# A helical minibinder against FlgN

The starting design is a 73-residue, three-helix minibinder set against the flagellar biosynthesis protein FlgN from Clostridiaceae. Its second helix supplies most of the interface with the target's helices, and the first and third add flanking contacts. Every structure and binding outcome described here is predicted; none has been measured.

Target: MSKSVEQLITVLKREYDIYRDYIDLAKKKKEIIIKGNIKELDHITGLEQDMILNMGKVDKIRVAIVGNLLNELKVKEVGSIGELVPYLEEQDRSKLIGLKDKLDKVLQEIQELNELNGKLIQQSLEYIDFNINLATSANTQGSTYGNRADEKNVKNKPNVFDVKI

Starting design: MSAEELARRVRGFERRFNKANDGNLLNEFLFNSHVIFAPAAFAAGDDELVRRVLKKLEEIVEEVEEEDRRRRQ

Here is the predicted structure of the unmutated complex.
């Protein structure tokens, strides 16, 4: 096993651990927000930001290690671990393929969570906008079907619906 | 805080974030996973939590904007 391959395995394990810990921390954040613990929210957000900065440093190190490895192998470039694997000895391939599979799964998990959260945010904002537009139309007596009883609407501006429980 | 003001602030943070973030997947997850709680806190009538979530969003966006400035030099 070359020193560069050993370094690559080490840095990829580090990246995996950061991604895994970040997802676990984000799960805890949901509980902290539900309980309304503002101090704990500040703390956990700081930890998340530190992990992001650390990933940035680790990514730069990985790029350098890959550059060294490609030079040793006399390979001009590859775009993925999968493209690198054929140039390696058998024992090294097995380790890198296993690590690639773990990394692919965790990155897919983060991407799916991002897509879900983005969709939920957009739906929430659209719901808020719809309610603002409905209130504005009712205030102007515009076109609300059968709503003469709503003359008690706020007279002037679209008021934000103050949801109070 | 009004629902209109909440939507305006969240959309403002989204625009700033998207402009500054260079496809960093973890920054996206941090931002999105935090934003989602602002409408929920508002619906619950918890004005304190709304203010804290919005303040944290601003801090996140400012950090990402600082990272962007460093990349641009």
């Amino acid at each position: 096993m070359s020193k560069s391959v050993e370094q690559l395995i080490t840095v990829l394990k580090r990246e995996y651990d950061i991604y895994r810990d970040y997802i676990d921390l984000a799960k805890k954040k949901k509980e902290i927000i539900i309980k309304g613990n503002i101090k704990e929210l500040d703390h956990i957000t700081g930890l998340e930001q530190d992990m992001i900065l650390n990933m940035g440093k680790v990514d730069k190190i990985r790029v350098a290690i890959v550059g060294n490895l490609l030079n040793e192998l006399k390979v001009k470039e590859v775009g993925s671990i999968g493209e690198l694997v054929p140039y390696l000895e058998e024992q090294d391939r097995s380790k890198l393929i296993g690590l690639k599979d773990k990394l692919d799964k965790v990155l897919q998990e983060i991407q799916e969570l991002n897509e879900l959260n983005g969709k939920l945010i957009q739906q929430s904002l659209e719901y808020i906008d719809f309610n603002i537009n409905l209130a504005t139309s009712a205030n102007t007596q515009g076109s609300t079907y059968g709503n003469r009883a709503d003359e008690k609407n706020v007279k002037n501006k679209p008021n934000v619906f103050d949801v109070k429980i | 805080m009004s629902a209109e003001e909440l939507a305006r602030r969240v959309r403002g943070f989204e625009r700033r974030f998207n402009k500054a973030n260079d496809g960093n997947l973890l920054n996206e997850f941090l931002f999105n996973s935090h934003v989602i709680f602002a409408p929920a806190a508002f619906a619950a009538g918890d004005d304190e939590l709304v203010r804290r979530v919005l303040k944290k969003l601003e801090e996140i966006v400012e950090e990402v904007e600082e990272e962007d400035r460093r990349r641009r030099q």

The binder's central helix meets target residues including Y22, I52, N114 and I121. On the flanks, binder R11 and K56 form salt bridges with target D129 and D42, respectively. Each design below mutates the parent, meaning the best binder so far, and is compared with it.

## 1. Position 4

The first design changes E to Y at position 4, where the helix 1 glutamate rests against target I132. The mutation is predicted to be neutral and is not kept. Tyrosine meets the same isoleucine, apparently adding little.

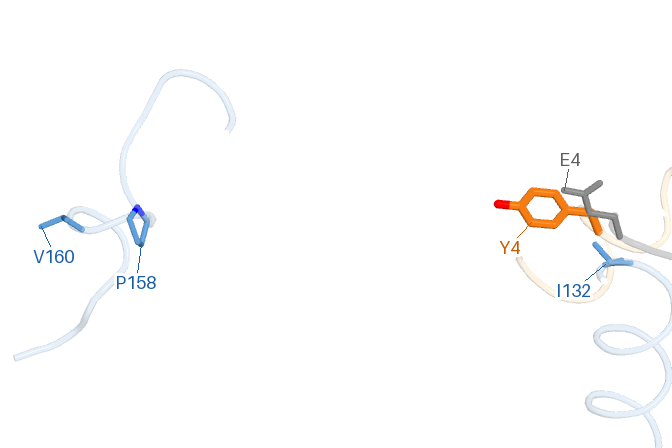
E to Y at position 4, with the old side chain gray, the new one orange, and target I132, P158 and V160 blue. These views use one predicted model apiece and draw its polar contacts as dashes; only those that persist from model to model count as bonds in the text.

## 2. Positions 14 and 29

E to I at position 14 accompanies F to L at position 29. The glutamate grazes target I121 and L125; the helix 2 phenylalanine contacts target Y22, A26, L113 and N114. A large gain is predicted, and this design becomes the parent.

Binder I14 remains peripheral, while L29 sits among target Y22, I52, I110 and N114. The pose shifts: binder N32 and H34 gain hydrogen bonds to target N114 and Q49, although S33 loses one to target K29. The smaller leucine may let the helix settle better, but neither mutation is tested alone.

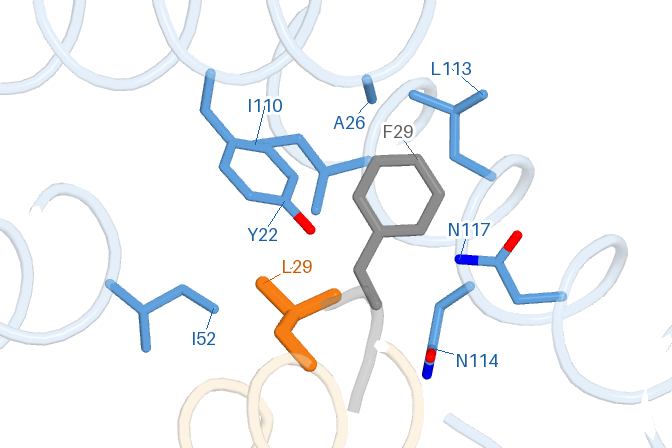
F to L at position 29, among target Y22, I52, I110 and N114.

## 3. Positions 40 and 46

This design pairs A to G at position 40, which brushes target I38 and L41, with D to S at position 46, a loop site without lasting target contact. The predicted effect is strongly negative. No reliable binding pose emerges; glycine may destabilize helix 2, or the loop may need its aspartate.

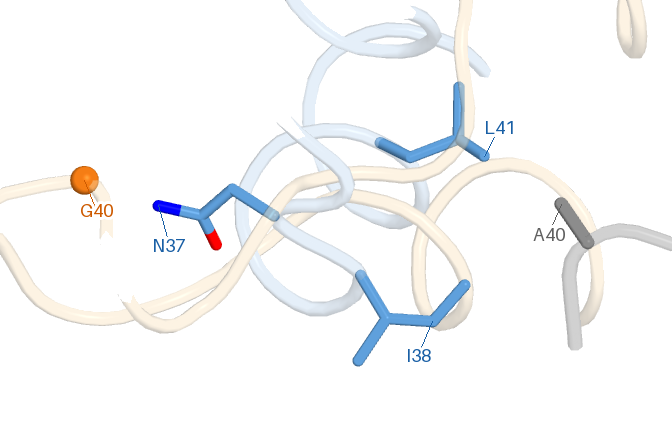
A to G at position 40, overlaid on the parent's pose near target I38 and L41.

## 4. Positions 4 and 33

E to I at position 4, beside target I132, joins S to D at position 33, which touches target E48 and has a backbone hydrogen bond to K29. Together they are expected to hurt. Isoleucine keeps the I132 contact. Aspartate gains a hydrogen bond to target Y22 and a salt bridge with K29, but repulsion from nearby E48 may outweigh both.

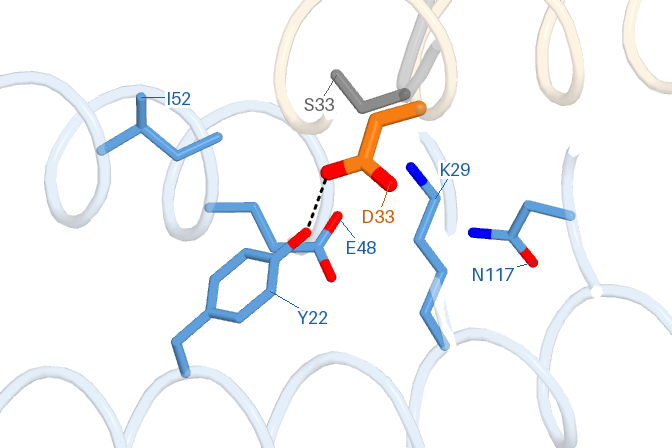
S to D at position 33, beside target Y22, K29 and E48.

## 5. Positions 3 and 36

The mutations are A to L at position 3, which meets target I132, and I to V at position 36, which lies against target N117 and I121. Predicted binding is essentially unchanged, so the parent stays. Leucine contacts target I128 instead, and the shorter valine retains only I121. Both may be tolerated, or their effects may cancel.

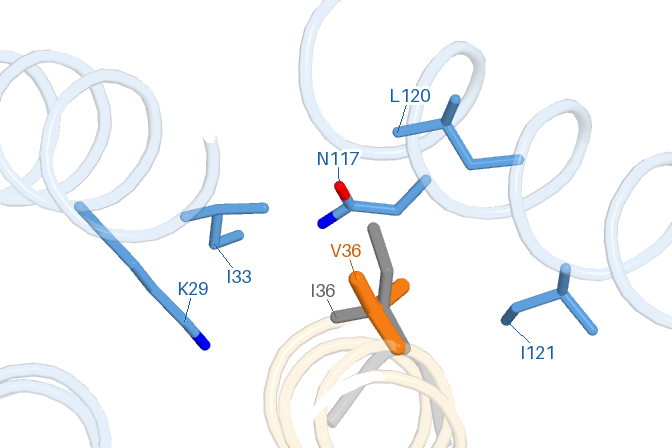
I to V at position 36, near target N117, L120 and I121.

## 6. Positions 4 and 44

E to L at position 4 comes with A to V at position 44; the original residues touch target I132 and I38, respectively. The pair is predicted to diminish binding sharply, and the binder can no longer be placed with confidence. Valine's branching near the backbone may suit helix 2 poorly, though its role is not isolated.

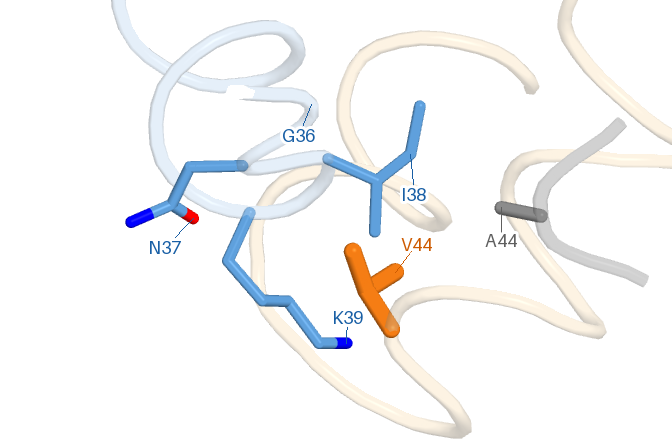
A to V at position 44, overlaid on the parent's pose near target G36 and I38.

## 7. Position 29

L to D at position 29 replaces a side chain surrounded by target Y22, I52, I110 and N114. A large predicted loss follows. The modelled complex is uncertain, but the likely cause is the cost of stripping water from a charged group in a largely nonpolar pocket.

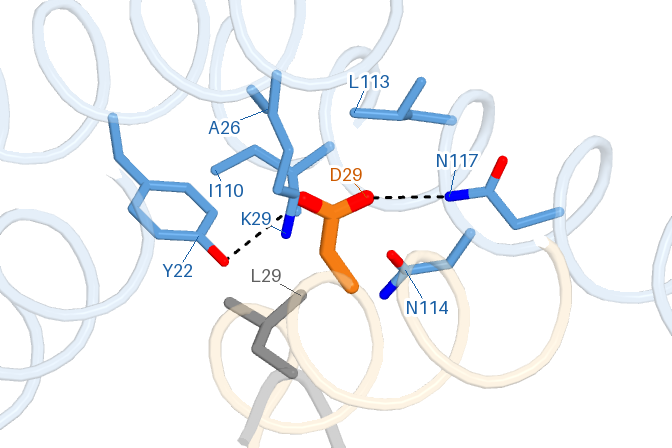
L to D at position 29, with target Y22, I110 and N114.

## 8. Positions 44 and 52

A to N at position 44, against target I38, is combined with R to K at position 52, where helix 3 forms a salt bridge with target D42. The combination is predicted to be deleterious. Both interactions survive, so the contacts leave this result unexplained.

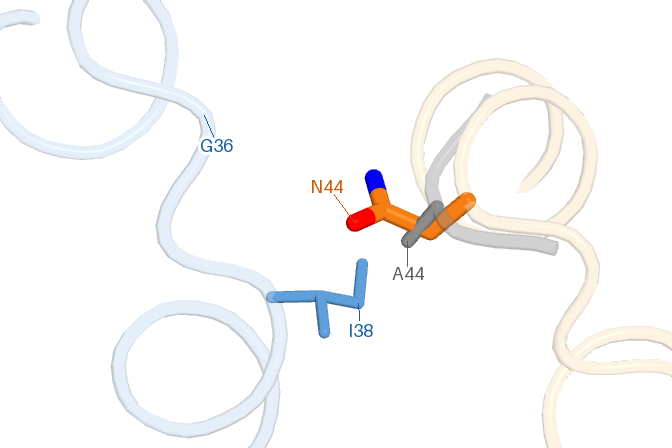
A to N at position 44, beside target G36 and I38.

## 9. Position 37

F to L at position 37 removes a helix 2 ring lying across target I38, L41, D42 and T45. This is predicted to boost binding greatly, and the mutation is carried forward.

Leucine keeps all those neighbors except I38. Binder L49 now reaches target D42, while binder S33 loses its backbone hydrogen bond to target K29. A smaller hydrophobic side chain probably fits this surface better and lets helix 3 approach.

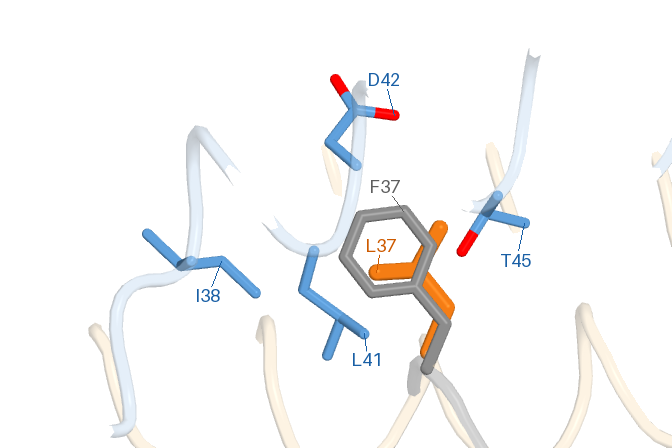
F to L at position 37, against target I38, L41, D42 and T45.

## 10. Position 26

Early in helix 2, L to S at position 26 replaces the leucine touching target M55. The predicted effect is negative. Serine only skims target I52, and neighboring binder L25 trades target N114 for I110. A short polar group probably cannot replace the hydrophobic contact with methionine.

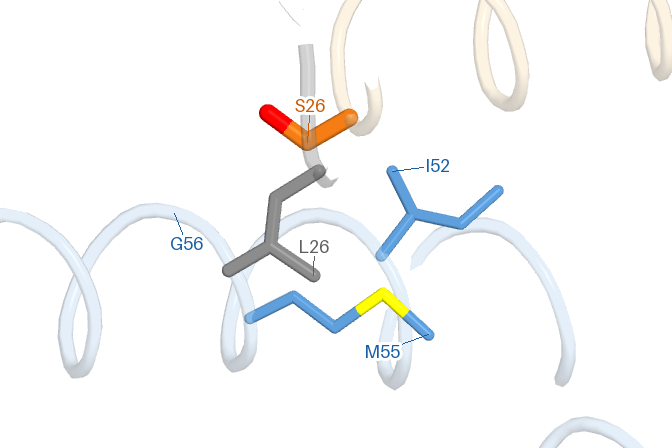
L to S at position 26, near target I52, M55 and G56.

## 11. Positions 26 and 54

L to S at position 26, beside target M55, now comes with L to V at position 54, a helix 3 site with no persistent target partner. This design too is expected to hurt. Serine again loses M55 and valine makes no steady contact, offering no apparent compensation.

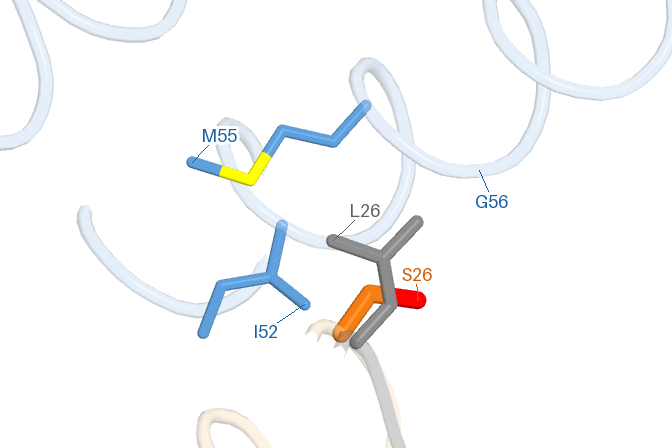
L to S at position 26 in the double mutant, with target I52, M55 and G56.

## 12. Position 49

L to V at position 49 shortens a helix 3 side chain touching target I38 and D42. The predicted effect is negligible, and leucine is retained. Valine reaches only D42, suggesting that the I38 contact from this position is dispensable.

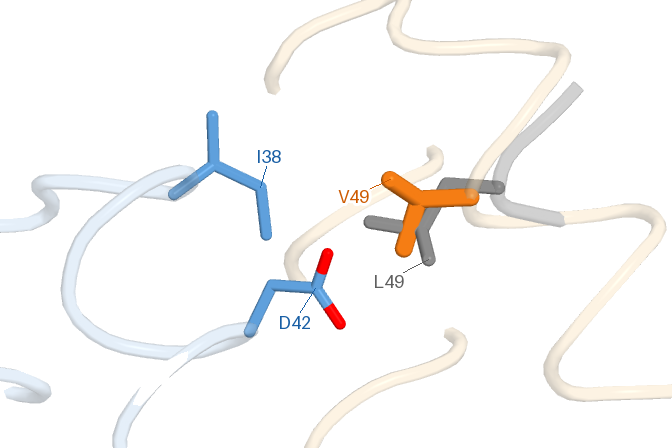
L to V at position 49, beside target I38 and D42.

## 13. Positions 37 and 52

L to G at position 37 removes the side chain covering target L41, D42 and T45, while R to V at position 52 replaces the salt-bridge partner of D42. The result is a predicted loss. Glycine scarcely reaches L41, and valine has no stable target contact. Lost packing, lost charge pairing and a more flexible helix could all contribute.

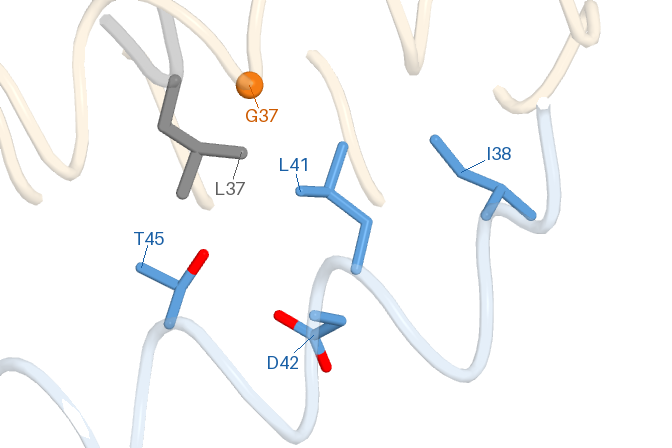
L to G at position 37, facing target L41, D42 and T45.

## 14. Positions 7 and 32

A to F at position 7, lightly touching target I128, joins N to L at position 32, which hydrogen-bonds to target N114 and contacts I121. The pair is predicted to be strongly deleterious.

Phenylalanine spreads over target L125, I128, D129 and I132, and leucine meets G118 and I121, but the hydrogen bond is gone. That loss, or crowding by the ring, may outweigh the added nonpolar contact.

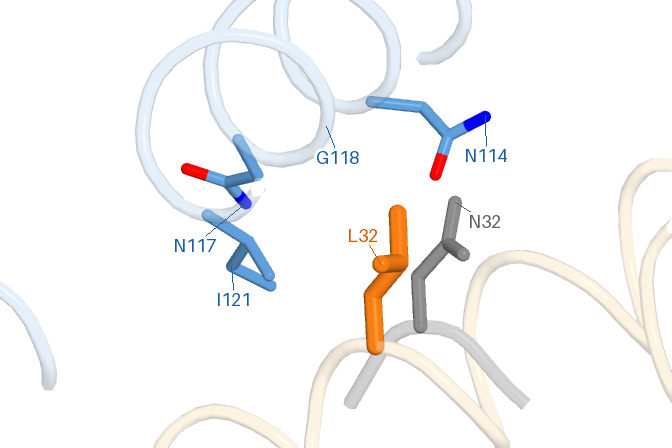
N to L at position 32, near target N114, G118 and I121.

## 15. Position 29

L to I at position 29 places an isomer at the site bordered by target Y22, I52, I110 and N114. It is predicted to diminish binding severely. The same neighbors remain, although binder I36 loses target L120. Contacts explain little here; isoleucine's branch, closer to the backbone, may fit the pocket poorly.

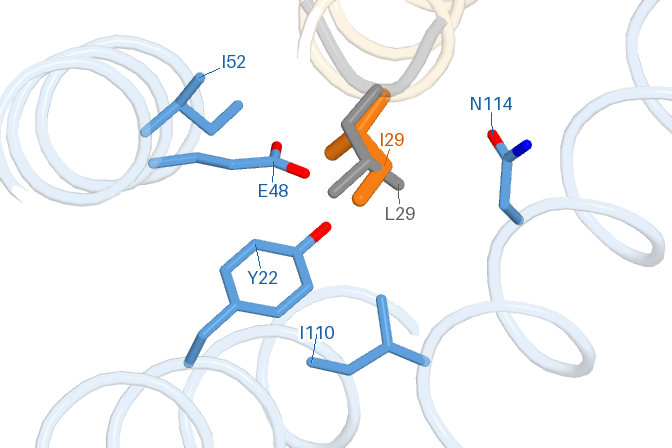
L to I at position 29, among target Y22, I52, I110 and N114.

## 16. Positions 39 and 44

Late in helix 2, P to I at position 39 accompanies A to R at position 44. The proline contacts target S124 and I128, and the alanine target I38. The pair is predicted to be beneficial, and both mutations are kept.

Isoleucine retains S124 and reaches F161 in a target loop. Arginine retains I38 and hydrogen-bonds to the backbone of target G36. Either new contact could help, as could restoring the helical backbone NH that proline lacks.

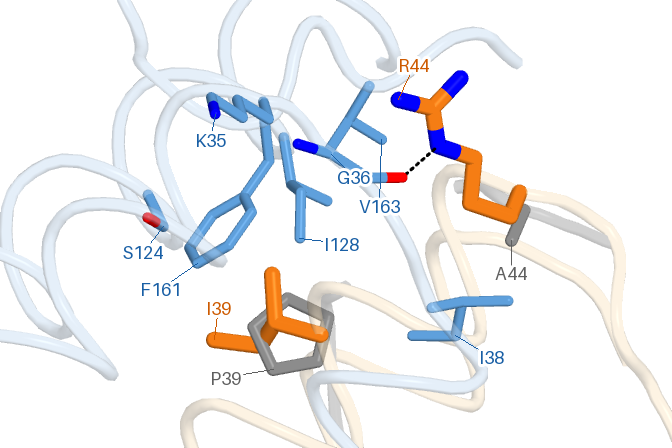
P to I at position 39 and A to R at position 44, with target G36, I38, S124 and F161.

## 17. Positions 33 and 36

S to Y at position 33, in glancing contact with target K29, T45 and E48, joins I to V at position 36, against target N117, L120, I121 and F161. The predicted effect is negative.

Tyrosine meets target A26 and K29, valine loses F161, and the pose shifts, separating binder L29 from target I52. The ring may displace the helix, though valine could share responsibility.

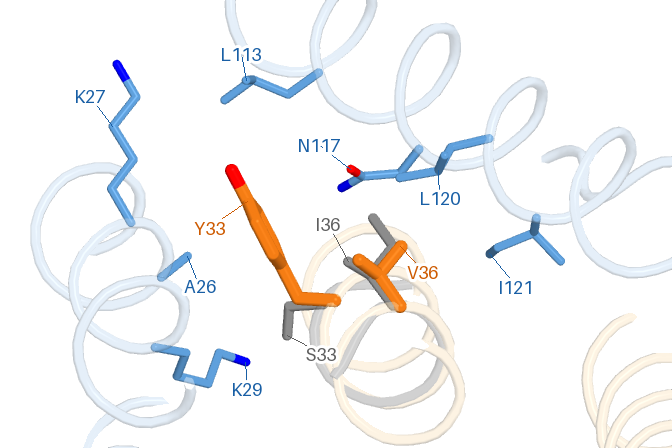
S to Y at position 33 and I to V at position 36, with the parent overlaid on the new pose near target A26, K29, N117 and I121.

## What the predictions favor

The best binder is design 16, with a large predicted gain over the start. It carries I14, L29, L37, I39 and R44.

Final design: MSAEELARRVRGFIRRFNKANDGNLLNELLFNSHVILAIAAFARGDDELVRRVLKKLEEIVEEVEEEDRRRRQ

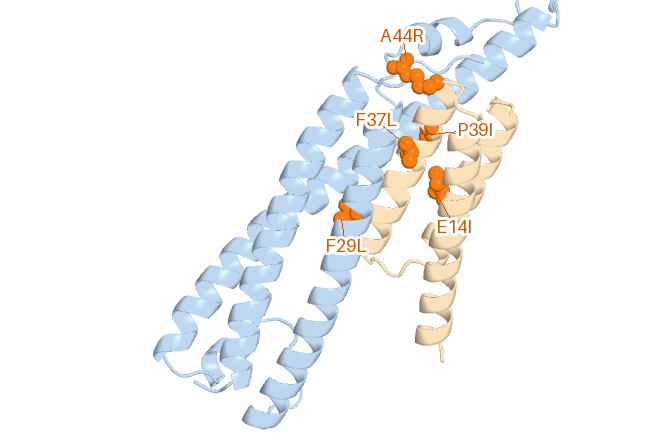
The final complex, with the target pale blue, the binder pale orange, and side chains differing from the start as orange spheres.

The predictions favor a central helix with closely fitting, medium-sized hydrophobic side chains. The clearest preferences are for binder leucines: L26 against target M55, L29 between target Y22, I52 and I110, and L37 over target L41 and T45. Binder I39 and R44 are favored as a pair, extending contact to target loops.

Around these residues, the best design keeps polar partners for the target's polar groups: binder N32 for N114, H34 for Q49 and R52 for D42, although their individual contributions are not isolated. Binder positions 4 and 49 tolerate tyrosine and valine, respectively, without predicted benefit.

The predictions argue against aspartate or even isoleucine at position 29, serine at 26 and phenylalanine at 37. Paired mutations suggest, less firmly, keeping position 33 small and uncharged and avoiding glycine at 37 and 40. On this surface, side-chain fit appears to matter more than added bulk.